# Antibody swaps against an Acinetobacter ABM domain-containing protein

The target was an ABM domain-containing protein from Acinetobacter: MVIEQAQITVHAGQEQAFEKKFYEVSEVFRNTEGCQKFRLLRGIDHPQNYALVIQWTSKEIHEAFMQTAEFKQWFTAIKPFLAERIKMEHFERTL

The starting antibody Fv, with its heavy chain (HC) and light chain (LC) each numbered sequentially, was: VH: QVQLVESGGGVVRPGRSLRLSCAASGFTLSDYAMNWVRQAPGKGLEWVAYILDDGSLKYYRDSVKGRFTISRDDSKNTLYLQMNSLRTEDTAVYYCAREHGGLDDDDYNAGYFDVWGLGTTVTVSS VL: DIVMTQSPLSLSVTPGEPASISCRSSQSLYFYGISNFLDWYLQKPGHSPQLLIYLASKRASGVPDRFSGSGSGTEYTLKISRVEAEDVGVYYCMQNLLIPYTFGQGTKLEIK

The two are predicted to dock like this:
Amino acid sequence: MVIEQAQITVHAGQEQAFEKKFYEVSEVFRNTEGCQKFRLLRGIDHPQNYALVIQWTSKEIHEAFMQTAEFKQWFTAIKPFLAERIKMEHFERTL
Amino acid sequence: QVQLVESGGGVVRPGRSLRLSCAASGFTLSDYAMNWVRQAPGKGLEWVAYILDDGSLKYYRDSVKGRFTISRDDSKNTLYLQMNSLRTEDTAVYYCAREHGGLDDDDYNAGYFDVWGLGTTVTVSS
Amino acid sequence: DIVMTQSPLSLSVTPGEPASISCRSSQSLYFYGISNFLDWYLQKPGHSPQLLIYLASKRASGVPDRFSGSGSGTEYTLKISRVEAEDVGVYYCMQNLLIPYTFGQGTKLEIK
Repeated sequence: MVIEQAQITVHAGQEQAFEKKFYEVSEVFRNTEGCQKFRLLRGIDHPQNYALVIQWTSKEIHEAFMQTAEFKQWFTAIKPFLAERIKMEHFERTL
Repeated sequence: QVQLVESGGGVVRPGRSLRLSCAASGFTLSDYAMNWVRQAPGKGLEWVAYILDDGSLKYYRDSVKGRFTISRDDSKNTLYLQMNSLRTEDTAVYYCAREHGGLDDDDYNAGYFDVWGLGTTVTVSS
Repeated sequence: DIVMTQSPLSLSVTPGEPASISCRSSQSLYFYGISNFLDWYLQKPGHSPQLLIYLASKRASGVPDRFSGSGSGTEYTLKISRVEAEDVGVYYCMQNLLIPYTFGQGTKLEIK
């Protein structure tokens, strides 16, 4: 089991539109085998910043998902909101 | 036959306004994000403005923000660029460009400009 | 903004010989699982730009196979294996990963 954290920064003023779009296209995560749960967190200190936190069965399953048409469609939907490159890391729980 | 044709260019004095039109034929404009790109005489290409396929997102290069407005009228299959408070540095050929976003293509996420208009010339001089 | 830097800015080539144009970006254009968001355009004298290469390495429809693109991350190359007279014009790279989309300065290709 691995935790993915994706840091997403959107263009100023587009925060609500991004959240709406993310909700509309987030079905891809719910429908992916090996995606156990996910959350989109909005930054309190910097509202343009978001954390997408996803629990995956394995890093290999996440990497396979990124090759699917469903992931590419998701990225296409969110791409116009991006002010910066998405930064992704994988973590394992220690506690 | 897929085509984009710009119009509305001309010669104007600084501080005046122009409205450029980009007529699309051979495809449905509302299926695509659209862009304006300009080229000053003897210079390179410069992205100007973006509009999403449903019109819900618009972006501008910093130097035109607040002066230019991109819009679309999907019932007329036409893209517009309203240019207010024109400056001499806005002098350029203006192209409209269709951004690729085809749903049936293996290159679905590419975002390249697959169709360019013929260009319309805007000259701002005193 | 992502800055795109081309070199050389001018290139004079004998017909039938190869040409190579380099493009560097100030940030990586790679997104995991998808590709490198780098395009190449040719503007022939007196014409609108036309797409040559997209996603760093894919040829647009109707583009001859003597054109090829390569690279990843921050460094990209357009190659012409044998330059022909109709290849004259200005070549631009463009990134489309992040708005604002940005072009390189252009590389003018001439026949020697």

All structures and outcomes here were predicted by computation, not measured.

## Round 1: LC F31M and LC F37W

Introduced into the starting design, the first template, LC F31M and LC F37W produced no net change in predicted binding. LC F31, in CDR-L1, had rested against target F71, F75 and I86. The flexible methionine gave up F71 but reached L82 and R85, while LC W37 stayed on target F75 and K79. One hydrophobic fit apparently replaced another, and the template was kept.

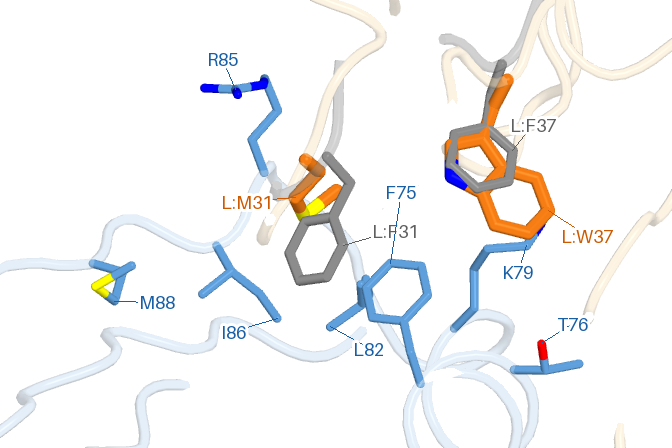
LC F31M and LC F37W near target F75, K79, L82, R85 and I86, with old side chains gray, new ones orange and target residues blue. These views use one predicted model apiece and draw its polar contacts as dashes; the text goes by what most predictions agree on, which may be fewer bonds.

## Round 2: HC Y50V and LC Y32F

With HC Y50V and LC Y32F, the predicted affinity stayed where it was. The short valine in CDR-H2 no longer reached target P80, and HC L57 and HC Y59 also left that proline, although HC L52 moved onto it. LC F32 kept target M66 and M88 and added F71 and I86. Gains and losses may have cancelled, and neither swap was retained.

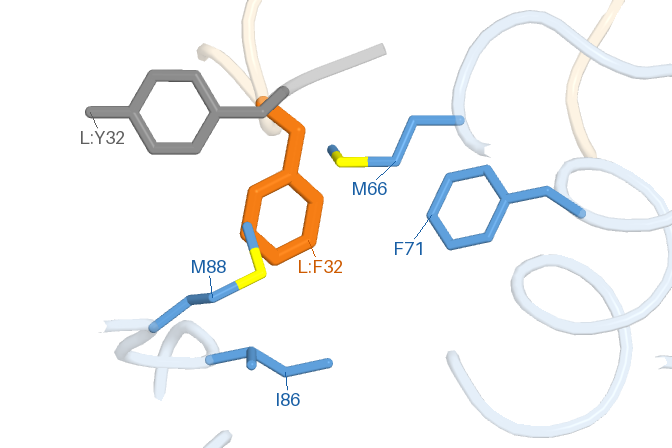
LC Y32F beside target M66, F71, I86 and M88.

## Round 3: LC F31H and LC Y32F

Relative to the template, LC F31H and LC Y32F made an equivalent binder in the prediction. Histidine lost target F71, but its polar ring met R85 and hydrogen-bonded to the I86 backbone. LC F32 spread onto target F71, F75 and I86, perhaps taking over its neighbor's hydrophobic role. The template did not change.

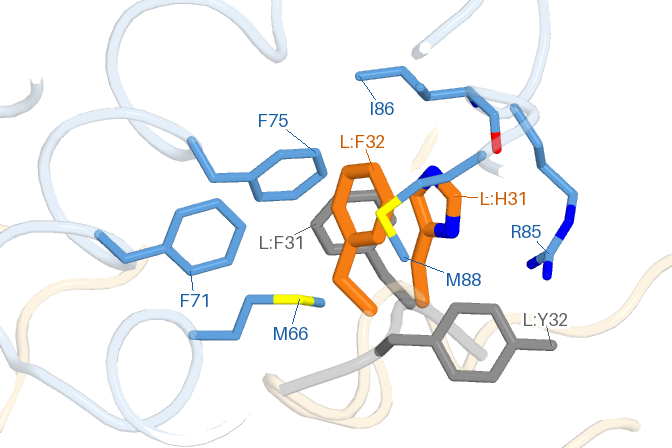
LC F31H and LC Y32F among target M66, F71, F75, R85, I86 and M88.

## Round 4: HC Y108F and LC F31N

In silico, the affinity of the HC Y108F and LC F31N variant was on par with the template, which stayed in place. Without its hydroxyl, HC F108 in CDR-H3 kept target K72 but lost Q73 and T76. LC N31 left target F71 and, like histidine, bonded to the I86 backbone, suggesting that a polar contact could stand in for some packing there.

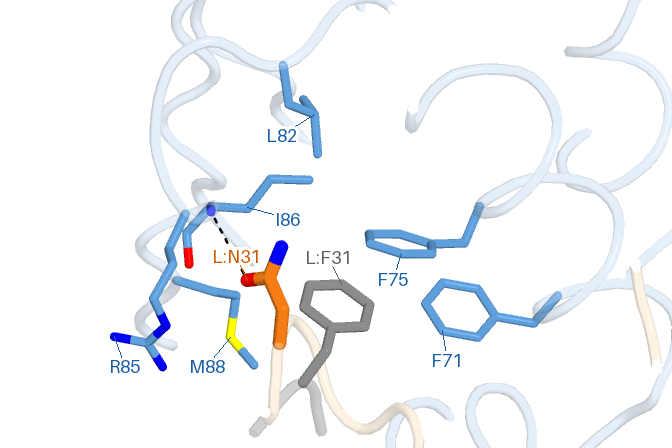
LC F31N with target F71, F75, R85 and I86.

## Round 5: LC S28R and LC F31V

According to the structural model, LC S28R and LC F31V left binding unaffected. LC R28 preserved the backbone hydrogen bond to target R85 and added side-chain contact, but brought like charges together. The small LC V31 reached only target F75, so a large ring seemed dispensable at this position. Neither swap was carried forward.

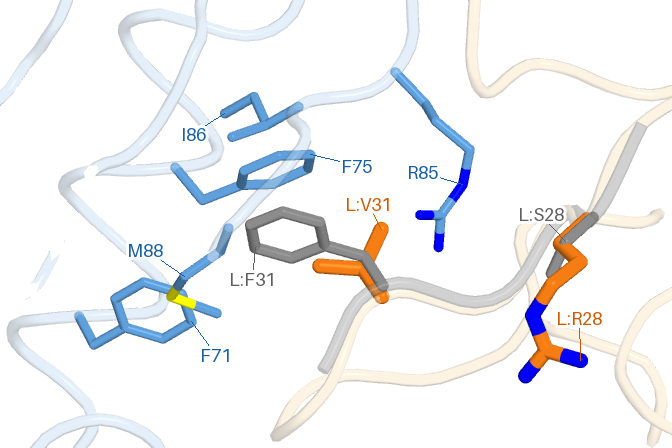
LC S28R and LC F31V near target F71, F75, R85 and I86.

## Round 6: HC A110T and LC N96S

Here HC A110T and LC N96S raised predicted binding, and the pair entered the template. HC A110 had made no lasting contact, whereas the larger threonine lay against target T76. LC S96, in CDR-L3, kept the backbone hydrogen bond to target K79. Nearby, HC Y108 gained a hydrogen bond to target Q73, while it and HC N109 let go of K72. A closer fit along this helix could explain the gain, but neither swap was tested alone.

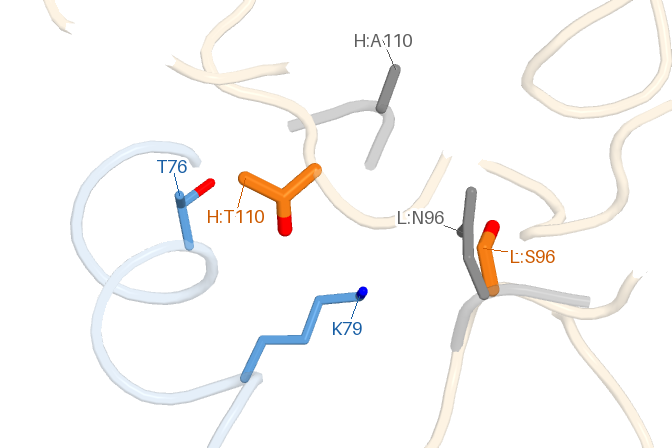
HC A110T and LC N96S beside target T76 and K79.

## Round 7: LC I34L and LC L98W

Introduced into the new template, LC I34L and LC L98W produced a large loss in predicted binding and were discarded. LC I34 had covered target F71, K72 and F75, and LC L98 had lain along the loop of L82, A83 and E84. The variant could not be placed reliably on the target. Tryptophan may have been too bulky for that loop, but there were no new contacts to check this against.

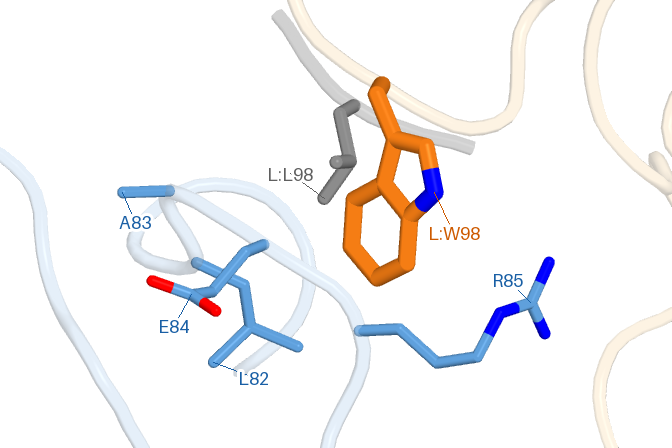
LC L98W with target L82, A83, E84 and R85.

## Round 8: HC L57A and HC N109S

With HC L57A and HC N109S, the computed affinity held level, so the template stood. HC L57 had pressed against target Q14, P80 and F81, whereas alanine only grazed Q14 and F81. In possible compensation, HC L52 settled onto target P80 and F81, and HC D54 formed a salt bridge with target K21. HC S109, like the asparagine before it, only brushed target T76.

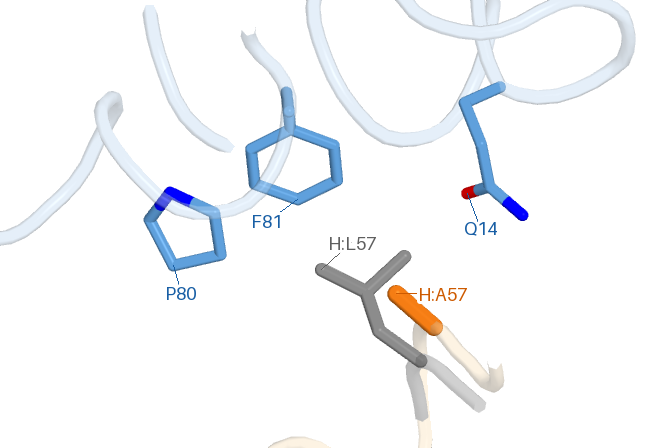
HC L57A near target Q14, P80 and F81.

## Round 9: HC L57A and LC I34Y

Relative to the template, HC L57A and LC I34Y made a better predicted binder, and both were adopted. The CDR-H2 rearrangement recurred, with HC L52 on target P80 and F81 and HC D54 paired with K21. LC Y34 lost target F71 but lay against K72 and F75, where a ring could suit both the lysine's aliphatic stem and the phenylalanine. Round 8 hinted that the tyrosine mattered, but HC N109S might instead have masked a benefit of the alanine there.

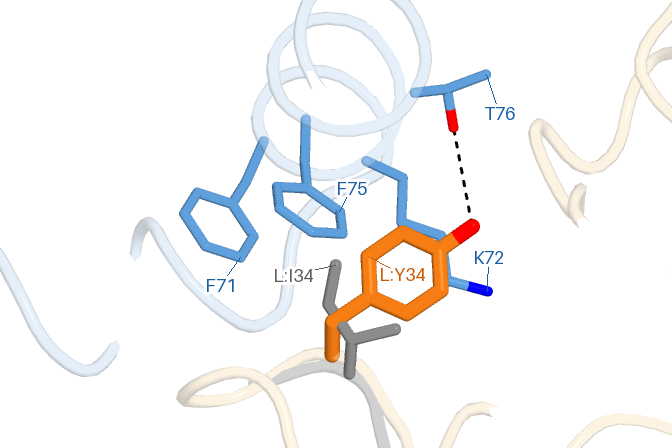
LC I34Y beside target F71, K72, F75 and T76.

## Round 10: HC D107W and LC I99H

In silico, the affinity of the HC D107W and LC I99H variant declined sharply, and it was dropped. Tryptophan gained contact with target Q73 but removed a negative charge from the fringe of K72. LC I99 had skimmed target H11, P80 and L82, and histidine no longer reached L82. These modest contact changes did not readily explain so large a loss.

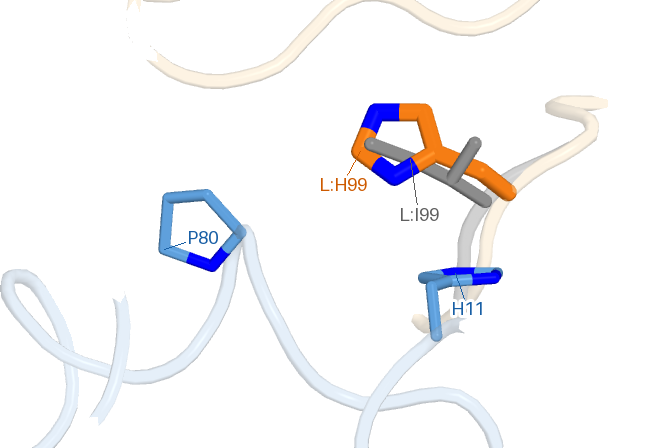
LC I99H with target H11 and P80.

## Round 11: HC L103E and LC Y34V

According to the structural model, HC L103E and LC Y34V made no real difference to binding, and the template was kept. HC position 103 had no stable contact with either side chain. LC V34 held target K72 and F75 and recovered F71. A small hydrophobic residue thus seemed able to serve here, which cautioned against crediting round 9 to the aromatic ring alone.

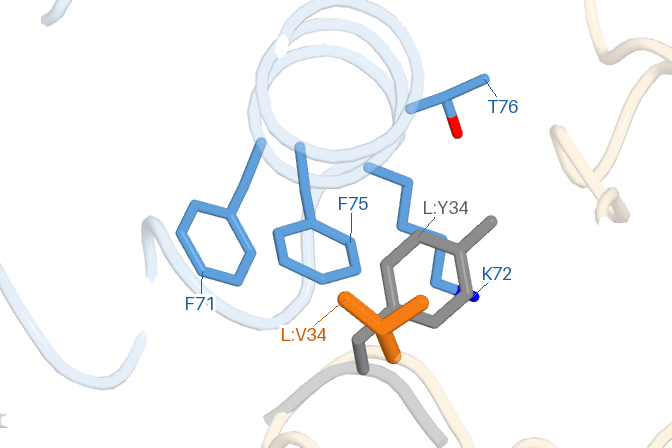
LC Y34V near target F71, K72, F75 and T76.

## Round 12: HC D54E and HC S56K

Here HC D54E and HC S56K greatly lowered predicted binding and were rejected. Glutamate kept the charge of HC D54 yet lost its salt bridge to target K21. HC S56 had sat lightly by target Q14, A17 and F81, whereas lysine put a positive charge near K20. HC L52 also left target F81. Poorer charge matching with the target's lysines was a plausible cause.

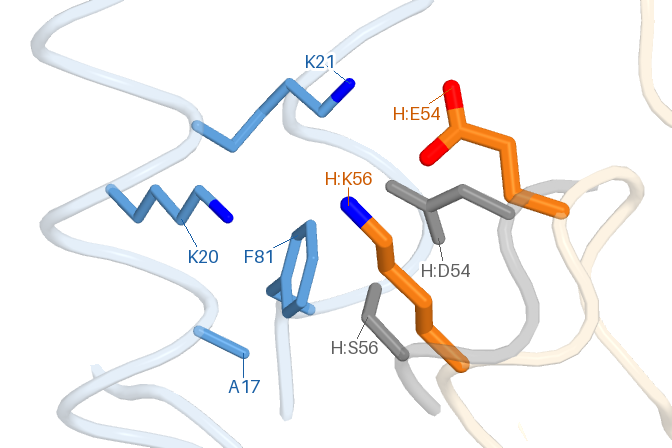
HC D54E and HC S56K beside target A17, K20, K21 and F81.

## Round 13: HC A57K and LC I99Q

Introduced into the template, HC A57K and LC I99Q produced a severe loss in modelled binding and were not kept. The original nonpolar residues had made only glancing contacts, HC A57 with target Q14 and F81, and LC I99 with H11, P80 and L82. Longer, polar side chains may have fitted poorly there, but no dependable model of the complex emerged to show why.

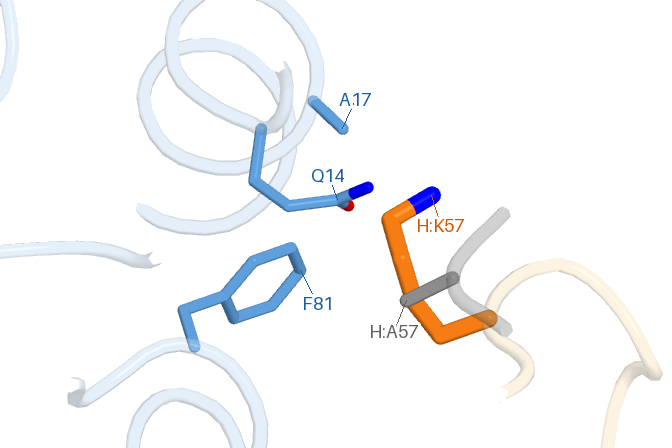
HC A57K with target Q14, A17 and F81.

## Round 14: HC Y50Q and LC G33S

With HC Y50Q and LC G33S, the predicted affinity fell steeply, so the template stayed. Glutamine only grazed target P80, where the tyrosine ring had rested. LC S33 gained a hydrogen bond to target Q67, while LC L97 lost R85. The cause was unclear, since removing the HC Y50 ring had been tolerated in round 2, though with a different template and partner swap.

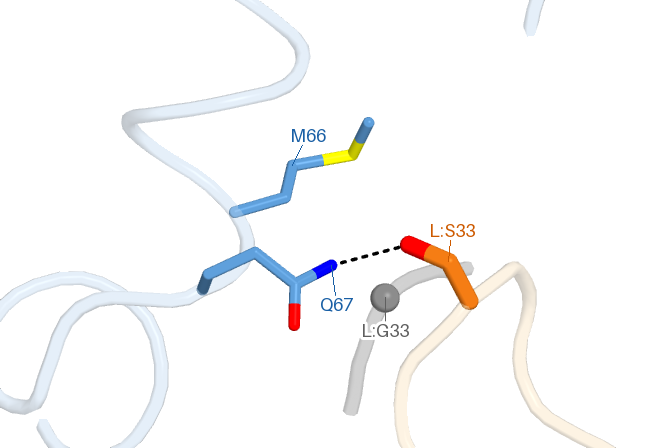
LC G33S near target M66 and Q67.

## Round 15: LC S96D and LC I99H

Relative to the template, LC S96D and LC I99H made a poorer predicted binder, which was set aside. Aspartate kept the backbone hydrogen bond to target K79 but formed no salt bridge, so a nearby opposite charge did not guarantee pairing. LC H99 again lost the faint contact with target L82. Its presence in round 10 as well made histidine a suspect, without isolating it.

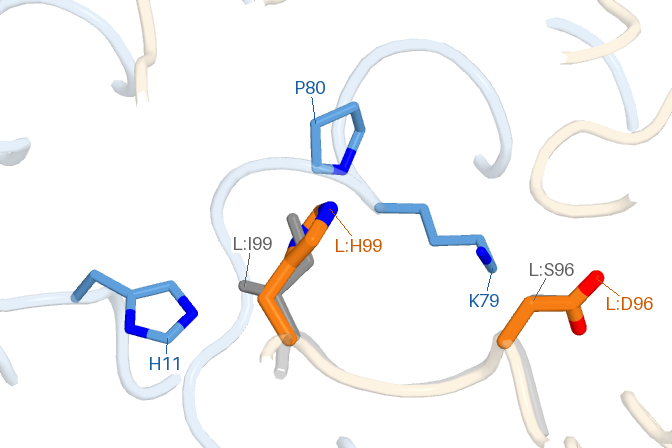
LC S96D and LC I99H beside target H11, K79 and P80.

## Round 16: LC Y34W and LC I99F

In silico, the affinity of the LC Y34W and LC I99F variant dropped far below that of the template, which was retained. Tryptophan lost the tyrosine's hold on target K72 and F75 and found no stable replacement. LC F99 did settle on target P80, but LC L97 came away from R85. The larger rings may have shifted the light chain out of its fit.

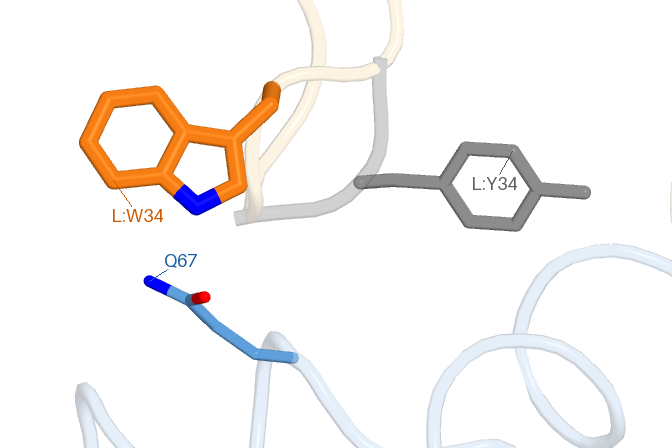
LC Y34W with target Q67, the old binder overlaid on the new pose.

## Round 17: HC T110W and LC L97Q

According to the structural model, HC T110W and LC L97Q strongly decreased binding, and both were dropped. Tryptophan traded the threonine's contacts with target T76 and K79 for K72 and F75. LC Y34 lost target F75, and HC Y108 lost its backbone hydrogen bond to T76, suggesting that the indole crowded its neighbors. LC Q97 still lay against target R85, though it may also have contributed.

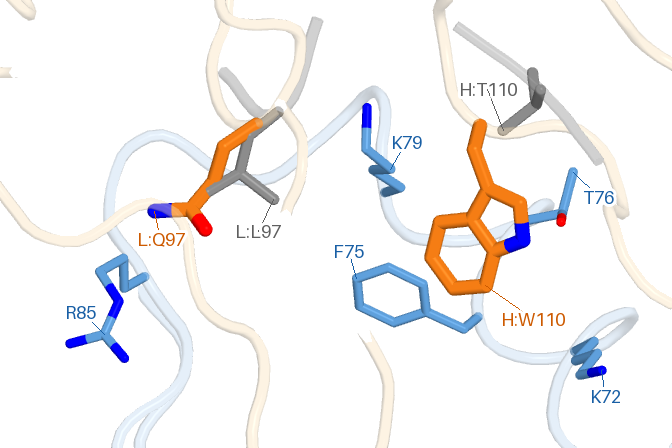
HC T110W and LC L97Q among target K72, F75, T76, K79 and R85.

## Round 18: HC Y59F and LC G33F

Here HC Y59F and LC G33F kept predicted binding steady, leaving the template unchanged. Lacking a hydroxyl, HC F59 lost the hydrogen bond to the target P80 backbone, but it stayed on H11, Q14 and P80 and added F81. LC F33 reached target E63 and M66, where glycine had offered little contact. Extra packing may have offset the lost bond.

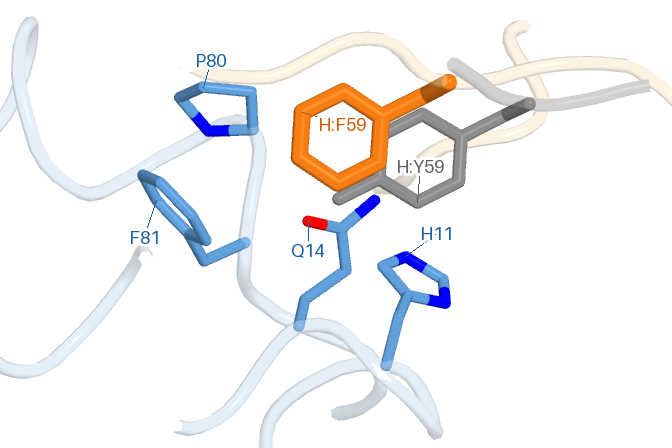
HC Y59F near target H11, Q14, P80 and F81.

## The final design

The best design came from round 9 and carried HC L57A, HC A110T, LC I34Y and LC N96S. It was predicted to bind better than the start, with moderate confidence in its modelled interface.

Its sequence was: VH: QVQLVESGGGVVRPGRSLRLSCAASGFTLSDYAMNWVRQAPGKGLEWVAYILDDGSAKYYRDSVKGRFTISRDDSKNTLYLQMNSLRTEDTAVYYCAREHGGLDDDDYNTGYFDVWGLGTTVTVSS VL: DIVMTQSPLSLSVTPGEPASISCRSSQSLYFYGYSNFLDWYLQKPGHSPQLLIYLASKRASGVPDRFSGSGSGTEYTLKISRVEAEDVGVYYCMQSLLIPYTFGQGTKLEIK

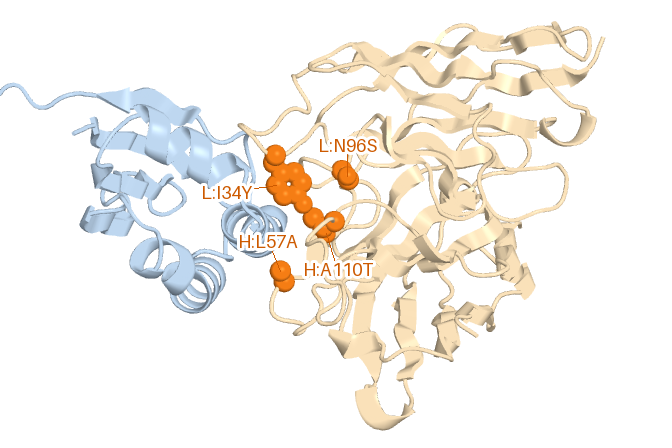
The whole final complex, with the target pale blue, the binder pale orange and side chains that differ from the start as orange spheres.

## What the predictions favored

On the target helix from F71 to K79, the predictions favored hydrophobic cover from LC F31, LC Y34 and LC F37, with HC Y108 and a compact HC T110 alongside. LC position 31 accepted varied side chains, and LC position 34 accepted tyrosine or valine. Target K79 took hydrogen bonds from LC Y101 and the LC S96 backbone. Further along, the backbones of LC S28 and LC Y30 held target R85, LC L97 and LC L98 lined the same loop, and an aromatic at LC position 32 covered target M88.

Around target P80 and F81, the favored arrangement combined HC Y50, HC L52 and an aromatic at HC position 59 with a small HC A57, while HC D54 paired with target K21.

Because swaps came in pairs, the warnings remained tentative. The predictions disfavored variants that put lysine at HC position 56 or 57, glutamine at HC position 50 together with LC G33S, or tryptophan at LC position 34 or 98 or HC position 107 or 110. Every variant that replaced LC I99 also fared worse, so the predictions favored keeping that isoleucine despite its light contact with the target.